User: Which surface of large ribosomal subunit protein uL22, from unclassified Actinomycetota, does this antibody Fv cover?

Target: MGEPLVLVRAKGKYIRVSPFKIRPLMDQIRGKDFGEARQTLQFSQKLTAEHLLKVLDSAAANAENVKKVSRNELFVSEAYIGEGPTLKRIEFRAMGRTNRINKRTSHITIGLSKKEGS

Starting Fv: VH: QVQLVQSGAEVKKPGASVKVSCKASGYTFTSNTINWVRQAPGQGLEWMGNIYPEYGGKNYNEKFKNRVTMTRDTSTSTVYMELSSLRSEDTAVYYCARETVFKFGYWGQGTLVTVSS VL: DIVMTQSPDSLAVSLGERATINCKSSQSIQKDYGNKSFLTWYQQKPGQPPKLLIYWASKRASGVPDRFSGSGSGTDFTLTISSLQAEDVAVYYCQNFQSSLYTFGGGTKVEIK

Backbone model:
């Protein structure tokens, strides 16, 4: 079996943001030290970063509270995003016309692991 | 117990497509990214891309981006790699490998794809 | 964008002697992923898939003999076989993870002298 390589995971499901908008931020944090990843998301000008920040902090809380591992010992070992359900809606417009609107959602998994040498 | 079993060897003509399968067992299929790596005869290893089975999220090597499609079927614990518009230089052994924290600990047996006129 | 360069391309070493394999990443190396410990070494014997040997630069995978060790940081990494055995004849590959991409070195063939 060996030592567990992913210490904790947290998931965010049905996030009302397109996977294409979240992917660049996900790529920026994958493999980073926890503090660096958090700082990247906290100071991002993209509103979508808040969704990732919540999932990241949830994973860190699990590490601290359940595994008793300090945040400064962690790095982002998993960062996955996938397309959730597309919400298909009808928007009513003037003069009896309608539009079809697709509202994309995302599922996110963030895993944290202990740093080498911690 | 972790096992990755790939489909059998294929012979294809230039311009065709090939779809290689990789069936996983011995672990929770959706928990780990599967990577595809190829190796031309007498050559080194070349990473092609990966897929995260829970969500189907993918990352492709830019070299293959327009010709490769990776999919999965969670009901059969199987990932697929399809390479289109085949050329003779696509002749290689294609491997699937399970990723854990940026390393590939378990590999399939390899699938030889031969592209010849 | 990362290039992994292994040296030498091939290496002949007498049984019981030390074999040293180097892996260098291109000069535009990581900062945001500053944990170069994601450097991995694989062993591949003819007709077989690669086998995980060393991960996170220096940790041996399960079942790997003590004669294998990995070291290095920054752009320069080394795989050392302290006392070469006959079963160590193989091609060795380094692998880097950066920016959601994986890159293999070109490989180093190790033979008995």
């Amino acid at each position: 079996m060996g030592e567990p390589l992913v210490l904790v995971r947290a998931k965010g499901k049905y996030i009302r943001v397109s996977p294409f908008k979240i992917r660049p931020l996900m790529d920026q944090i994958r493999g980073k030290d926890f503090g660096e990843a958090r700082q990247t998301l906290q100071f991002s000008q993209k509103l979508t970063a808040e969704h990732l920040l919540k999932v990241l902090d949830s994973a860190a809380a699990n590490a601290e509270n359940v595994k008793k591992v300090s945040r400064n010992e962690l790095f982002v070992s998993e960062a996955y995003i996938g397309e959730g359900p597309t919400l298909k809606r009808i928007e009513f417009r003037a003069m009896g016309r309608t539009n079809r609107i697709n509202k994309r959602t995302s599922h996110i998994t963030i895993g944290l692991s202990k740093k080498e040498g911690s | 117990q972790v096992q990755l079993v790939q489909s059998g060897a294929e012979v294809k003509k230039p311009g065709a497509s090939v779809k290689v399968s990789c069936k996983a067992s011995g672990y929770t299929f959706t928990s780990n990214t599967i990577n595809w790596v190829r190796q031309a005869p007498g050559q080194g290893l070349e990473w092609m891309g990966n897929i995260y089975p829970e969500y189907g999220g993918k990352n492709y090597n830019e070299k293959f981006k327009n010709r490769v499609t990776m999919t999965r079927d969670t009901s059969t614990s199987t990932v697929y790699m399809e390479l289109s518009s085949l050329r003779s230089e696509d002749t290689a052994v294609y491997y699937c490998a399970r990723e854990t924290v940026f390393k590939f600990g378990y590999w399939g047996q390899g699938t030889l794809v031969t592209v010849s006129s | 964008d990362i290039v992994m360069t292994q040296s030498p391309d091939s290496l002949a070493v007498s049984l019981g002697e030390r074999a040293t394999i180097n892996c260098k990443s291109s000069q535009s190396i990581q900062k945001d992923y500053g944990n170069k410990s994601f450097l991995t070494w694989y062993q591949q014997k003819p007709g077989q898939p690669p086998k995980l040997l060393i991960y996170w630069a220096s940790k041996r995978a399960s079942g790997v003999p003590d004669r294998f060790s990995g070291s290095g940081s920054g752009t320069d990494f080394t795989l050392t076989i302290s006392s070469l055995q006959a079963e160590d004849v193989a091609v060795y590959y380094c692998q880097n993870f950066q920016s959601s991409l994986y890159t293999f070195g070109g490989g180093t063939k190790v033979e008995i002298k």

Reply: It covers a face of strands bearing F75 and Y80, flanked by basic K11, the helical residues R23 and D27, and the loop from R30 to K32. All structures and outcomes here are computed predictions, untested by experiment. Binder residues are marked HC or LC for heavy or light chain, and unmarked residues are the target's. Numbering runs sequentially along each chain.

User: With the starting design as the incumbent, the best so far, what does LC Y33Q do?

Reply: Predicted binding is essentially unchanged, so the incumbent stays. The tyrosine only grazes G31, whereas glutamine rests against it, and LC K36 gains a salt bridge to D33 and contact with F75. These additions bring no clear benefit.

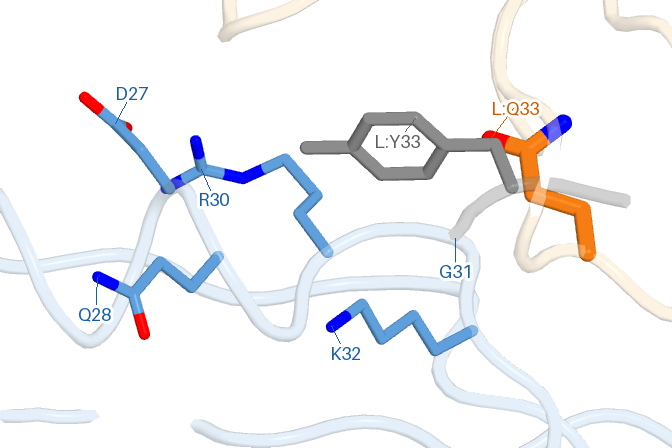
LC Y33Q is shown with the old side chain in gray, the new one in orange and target residues, including R30, G31 and K32, in blue. Dashes in these pictures mark polar contacts in a single prediction; some don't hold up in repeat predictions, and the text doesn't count them.

User: What about HC E54D with LC F97S/S99T?

Reply: This mutant is a better predicted binder and becomes the incumbent. HC D54 keeps the K11 salt bridge with a shorter side chain. LC S97 trades aromatic packing against R30 for a backbone hydrogen bond, and LC T99 meets D27 where serine had no lasting partner. Around Y80, backbone hydrogen bonds from HC Y52 and HC G57 replace the bond from HC T33. No single change can take the credit.

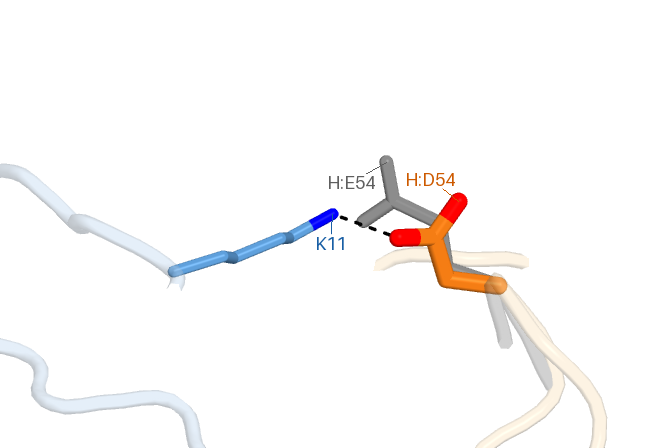
HC E54D is shown beside K11, with the old binder laid onto the new pose.

User: How does LC D32N fare on that background?

Reply: The change is computed to be favorable and is carried forward. Both side chains lie against G31, but the neutral amide also hydrogen-bonds to K32. Elsewhere, HC Y52 exchanges its backbone bond to Y80 for hydrogen bonds to R9 and E78, so some of the benefit may be indirect.

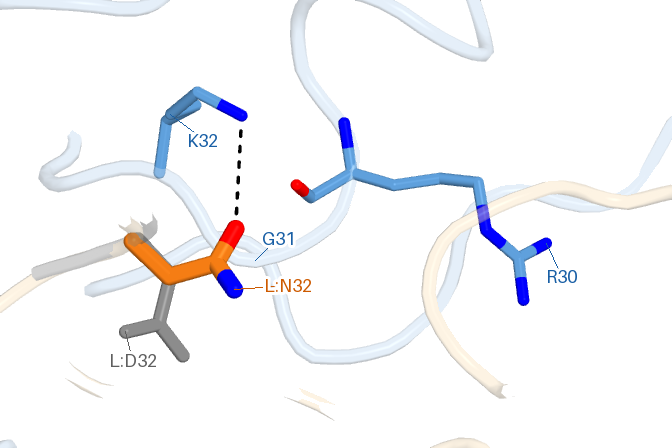
LC D32N appears next to R30, G31 and K32.

User: And HC F102L?

Reply: It gives a poorer predicted binder and is dropped. From the third heavy-chain binding loop, phenylalanine spans R30, V76, S77 and E78, while leucine reaches only R30. HC Y52 also loses hold of E78. The site seems to need a broad, flat ring more than hydrophobicity alone.

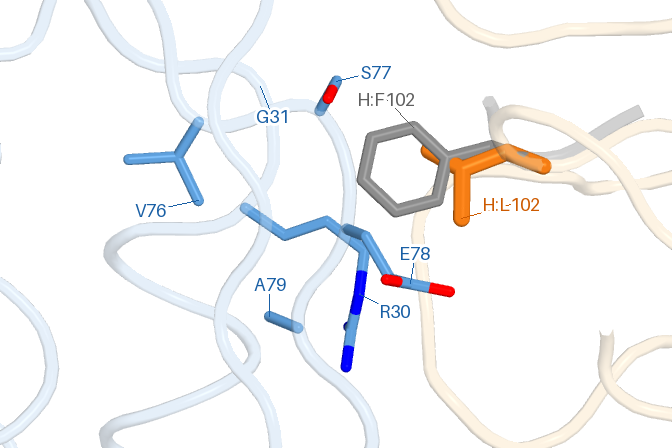
HC F102L is drawn among R30, V76, S77 and E78.

User: What happens with HC D54W/T100M/F102S?

Reply: The combination is computed to be strongly unfavorable, and the incumbent stands. It replaces the acid paired with K11, the threonine against L5 and the ring between R30 and E78. The mutant cannot be placed reliably on the target, so there are no new contacts to explain the result.

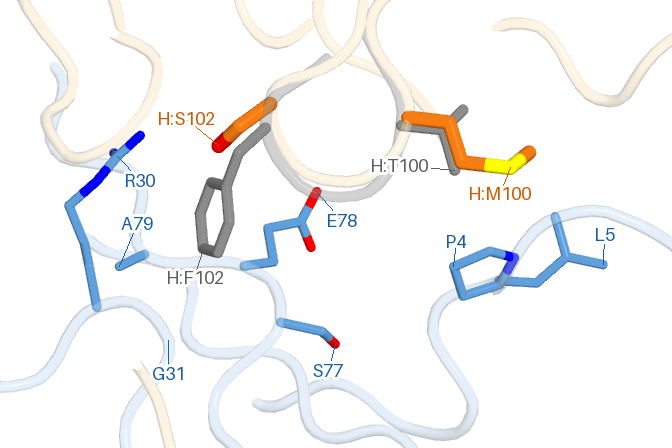
HC T100M/F102S is laid onto the earlier design's pose near L5, R30, S77 and E78.

User: Suppose HC D54F is combined with LC K31I/S100T.

Reply: That mutant is a poorer predicted binder and is not kept. HC F54 merely brushes K11, where aspartate made a salt bridge. LC I31 gains a backbone hydrogen bond to K32, but LC N32 loses its own bond there. LC T100 preserves the bonds to D27 while reaching R23 and R30. The missing salt bridge may outweigh the gains, though the changes are not separated.

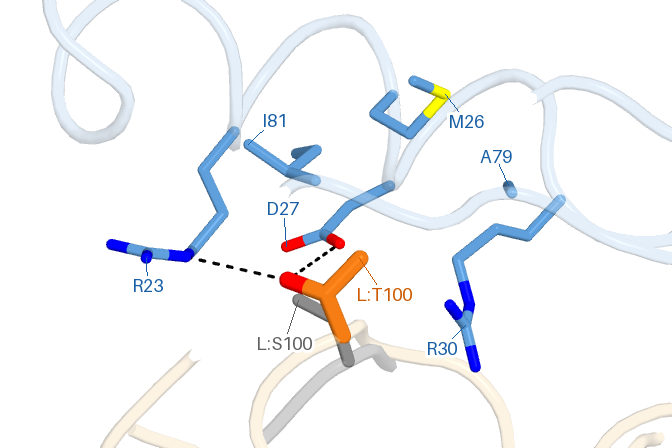
LC S100T is shown with R23, D27 and R30.

User: What does HC D54R do alone?

Reply: It is computed to be highly unfavorable, so aspartate stays. The K11 salt bridge disappears, and arginine brings its positive charge close to R9. HC Y52 also comes away from E78, and HC Y55 from Y80. Repulsion in place of attraction at this basic patch is the likely cause.

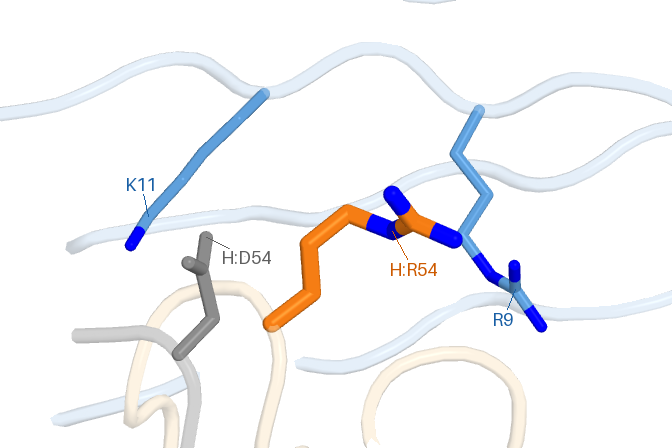
HC D54R is drawn with R9 and K11.

User: How about HC S31W/T33W with LC Q98H?

Reply: The result is a poorer predicted binder, leaving the incumbent in place. The tryptophans only repeat what the smaller residues did: a backbone hydrogen bond to R9 and contact with Y80. HC Y52 loses its packing against E78 and Y80, perhaps through crowding. LC H98 scarcely reaches R30, to which glutamine was hydrogen-bonded, so either chain could be responsible.

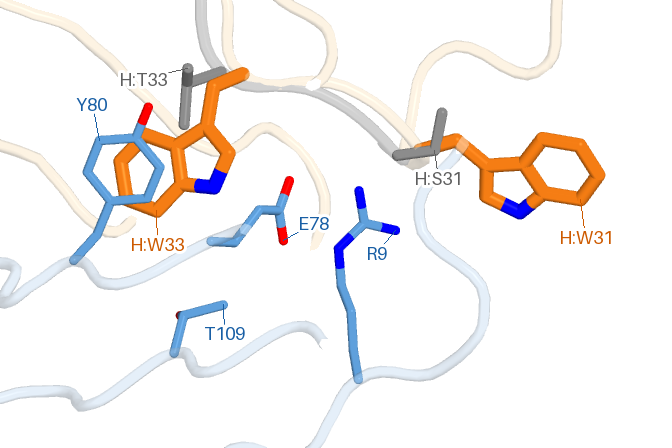
HC S31W/T33W appears alongside R9, E78, Y80 and T109.

User: And HC Y55V?

Reply: This change is computed to be favorable, and the mutant takes over as incumbent. In the second heavy-chain binding loop, tyrosine touches K11, K13, Y80 and H107 and hydrogen-bonds to T109. Valine retains only K13 and H107, so its own contacts do not explain the gain. HC N59 adds a hydrogen bond to the I81 backbone, but poorer mutants make that bond too. Possibly the smaller side chain lets the loop settle more easily.

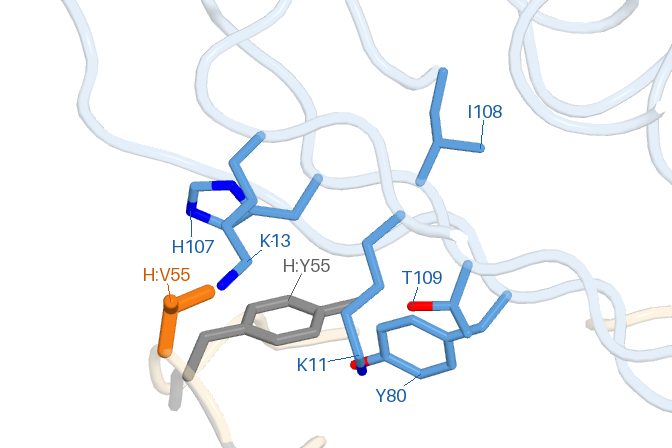
HC Y55V is shown among K11, K13, Y80, H107 and T109.

User: With that valine in place, what does LC S100Y do?

Reply: It makes a poorer predicted binder, so serine is retained. Serine hydrogen-bonds to D27 through both backbone and side chain. Tyrosine keeps the backbone bond and leans against R23, but its hydroxyl presumably sits too far out for D27. HC N50 also loses its bond to Y80.

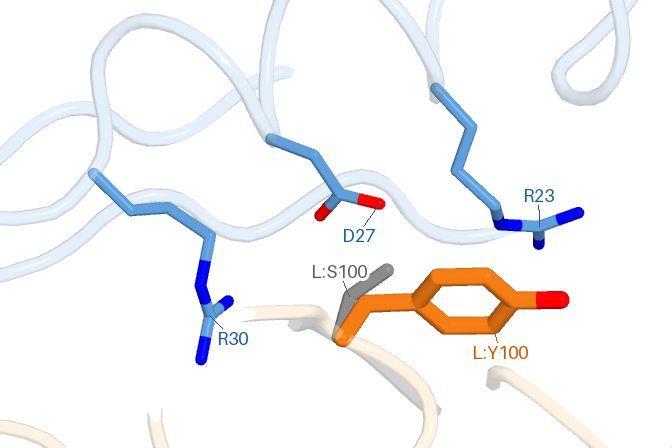
LC S100Y is drawn beside R23, D27 and R30.

User: What comes of HC Y52R/F102L/K103Q?

Reply: Together these changes are computed to be unfavorable, and none is kept. HC R52 forms a salt bridge with E78 but puts a positive charge near R9, formerly a hydrogen-bond partner of the tyrosine. HC L102 again touches only R30, and HC Q103 just skims E3 and P4, where lysine lay against E3. The leucine was unfavorable alone and probably contributes here.

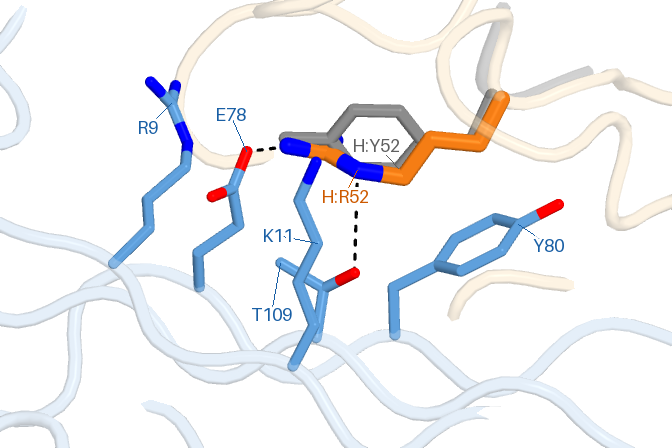
HC Y52R appears with R9, E78, Y80 and T109.

User: How does LC S100K compare with the incumbent?

Reply: It is a much poorer predicted binder and is set aside. Lysine makes a salt bridge with D27, but serine's hydrogen bonds are gone. Farther away, HC N50 lets go of Y80 and HC Y52 of E78. Fitting the long side chain may shift the whole Fv, at a cost that charge pairing does not repay.

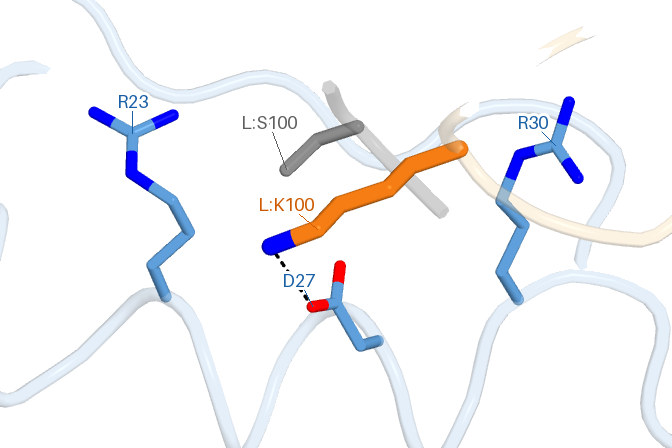
LC S100K is shown near R23, D27 and R30.

User: What about HC S31P?

Reply: Proline here is computed to be unfavorable and is not adopted. It rests against R9 without the backbone hydrogen bond that serine made, and HC Y52 loses its bonds to R9 and E78. Its rigid ring may reshape the first heavy-chain binding loop.

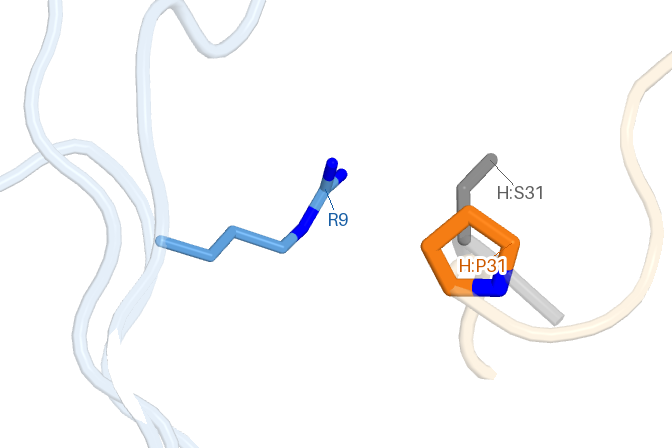
HC S31P is drawn next to R9.

User: And LC Y102E?

Reply: This mutant is a poorer predicted binder, and the incumbent holds. Tyrosine's hydrogen bond to R30 becomes a salt bridge, and HC E99 pairs with R30 as well. However, LC Q98 loses its bond to the R30 backbone, and HC F102 comes off E78. The existing arrangement around R30 appears to matter more than added charge attraction.

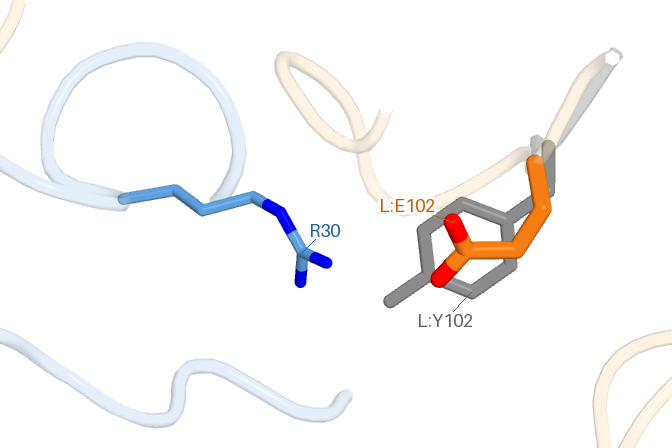
LC Y102E appears beside R30.

User: What is the outcome for HC N59D/F102E with LC Q98W?

Reply: The set is computed to be very unfavorable and is discarded. In the incumbent, HC N59 hydrogen-bonds to R23 and the I81 backbone, HC F102 lies across R30, S77 and E78, and LC Q98 hydrogen-bonds to R30. No dependable binding geometry emerges for the mutant, so the damage cannot be traced to any one change.

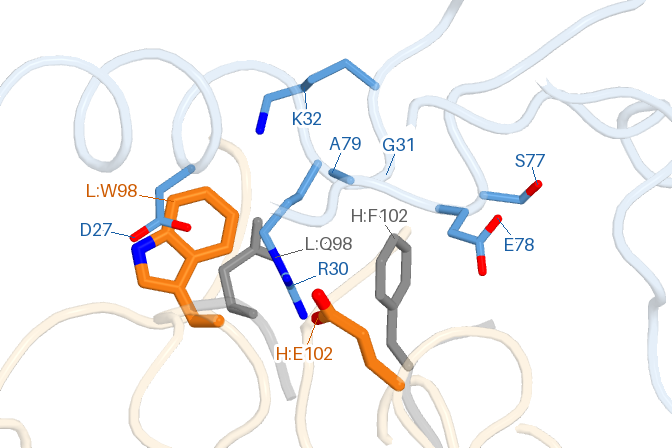
HC F102E and LC Q98W are laid onto the earlier design's pose near D27, R30, S77 and E78.

User: Which design is best overall?

Reply: The one carrying HC E54D/Y55V and LC D32N/F97S/S99T. It is a far better predicted binder than the start, and its interface is modelled with confidence.

Final Fv: VH: QVQLVQSGAEVKKPGASVKVSCKASGYTFTSNTINWVRQAPGQGLEWMGNIYPDVGGKNYNEKFKNRVTMTRDTSTSTVYMELSSLRSEDTAVYYCARETVFKFGYWGQGTLVTVSS VL: DIVMTQSPDSLAVSLGERATINCKSSQSIQKNYGNKSFLTWYQQKPGQPPKLLIYWASKRASGVPDRFSGSGSGTDFTLTISSLQAEDVAVYYCQNSQTSLYTFGGGTKVEIK

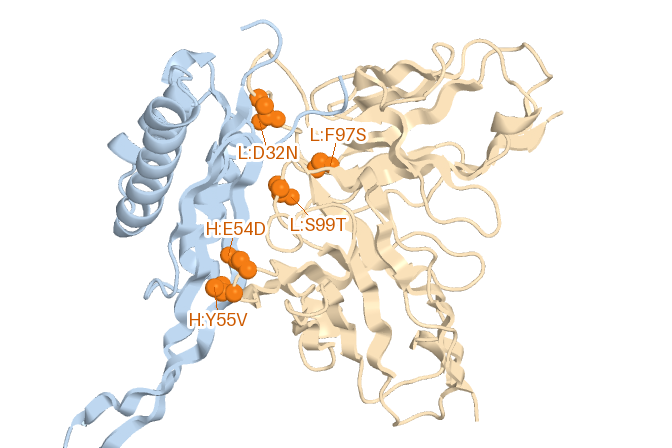
The whole final complex has the target in pale blue, the binder in pale orange and the side chains that differ from the start as orange spheres.

User: So what does this target want from a binder?

Reply: The predictions favor an acid at HC 54 facing K11, a tyrosine at HC 52 linking R9 and E78 beside Y80, and a phenylalanine at HC 102 spanning R30, S77 and E78. Compact residues suit other positions: valine over tyrosine at HC 55, and serine at both HC 31 by R9 and LC 100 by D27. Neutral LC Q98 and LC Y102 hydrogen-bond to R30, while HC V101, LC Y33 and LC W56 cover hydrophobic F75. Asparagine is preferred to aspartate at LC 32, although its bond to K32 is absent from the final model.

The predictions argue against positive charge near R9 and K11, loss of the HC 102 ring, proline at HC 31, and long or bulky residues at LC 100. They also disfavor new salt bridges to D27 or R30 that come at the expense of the surrounding hydrogen bonds and packing.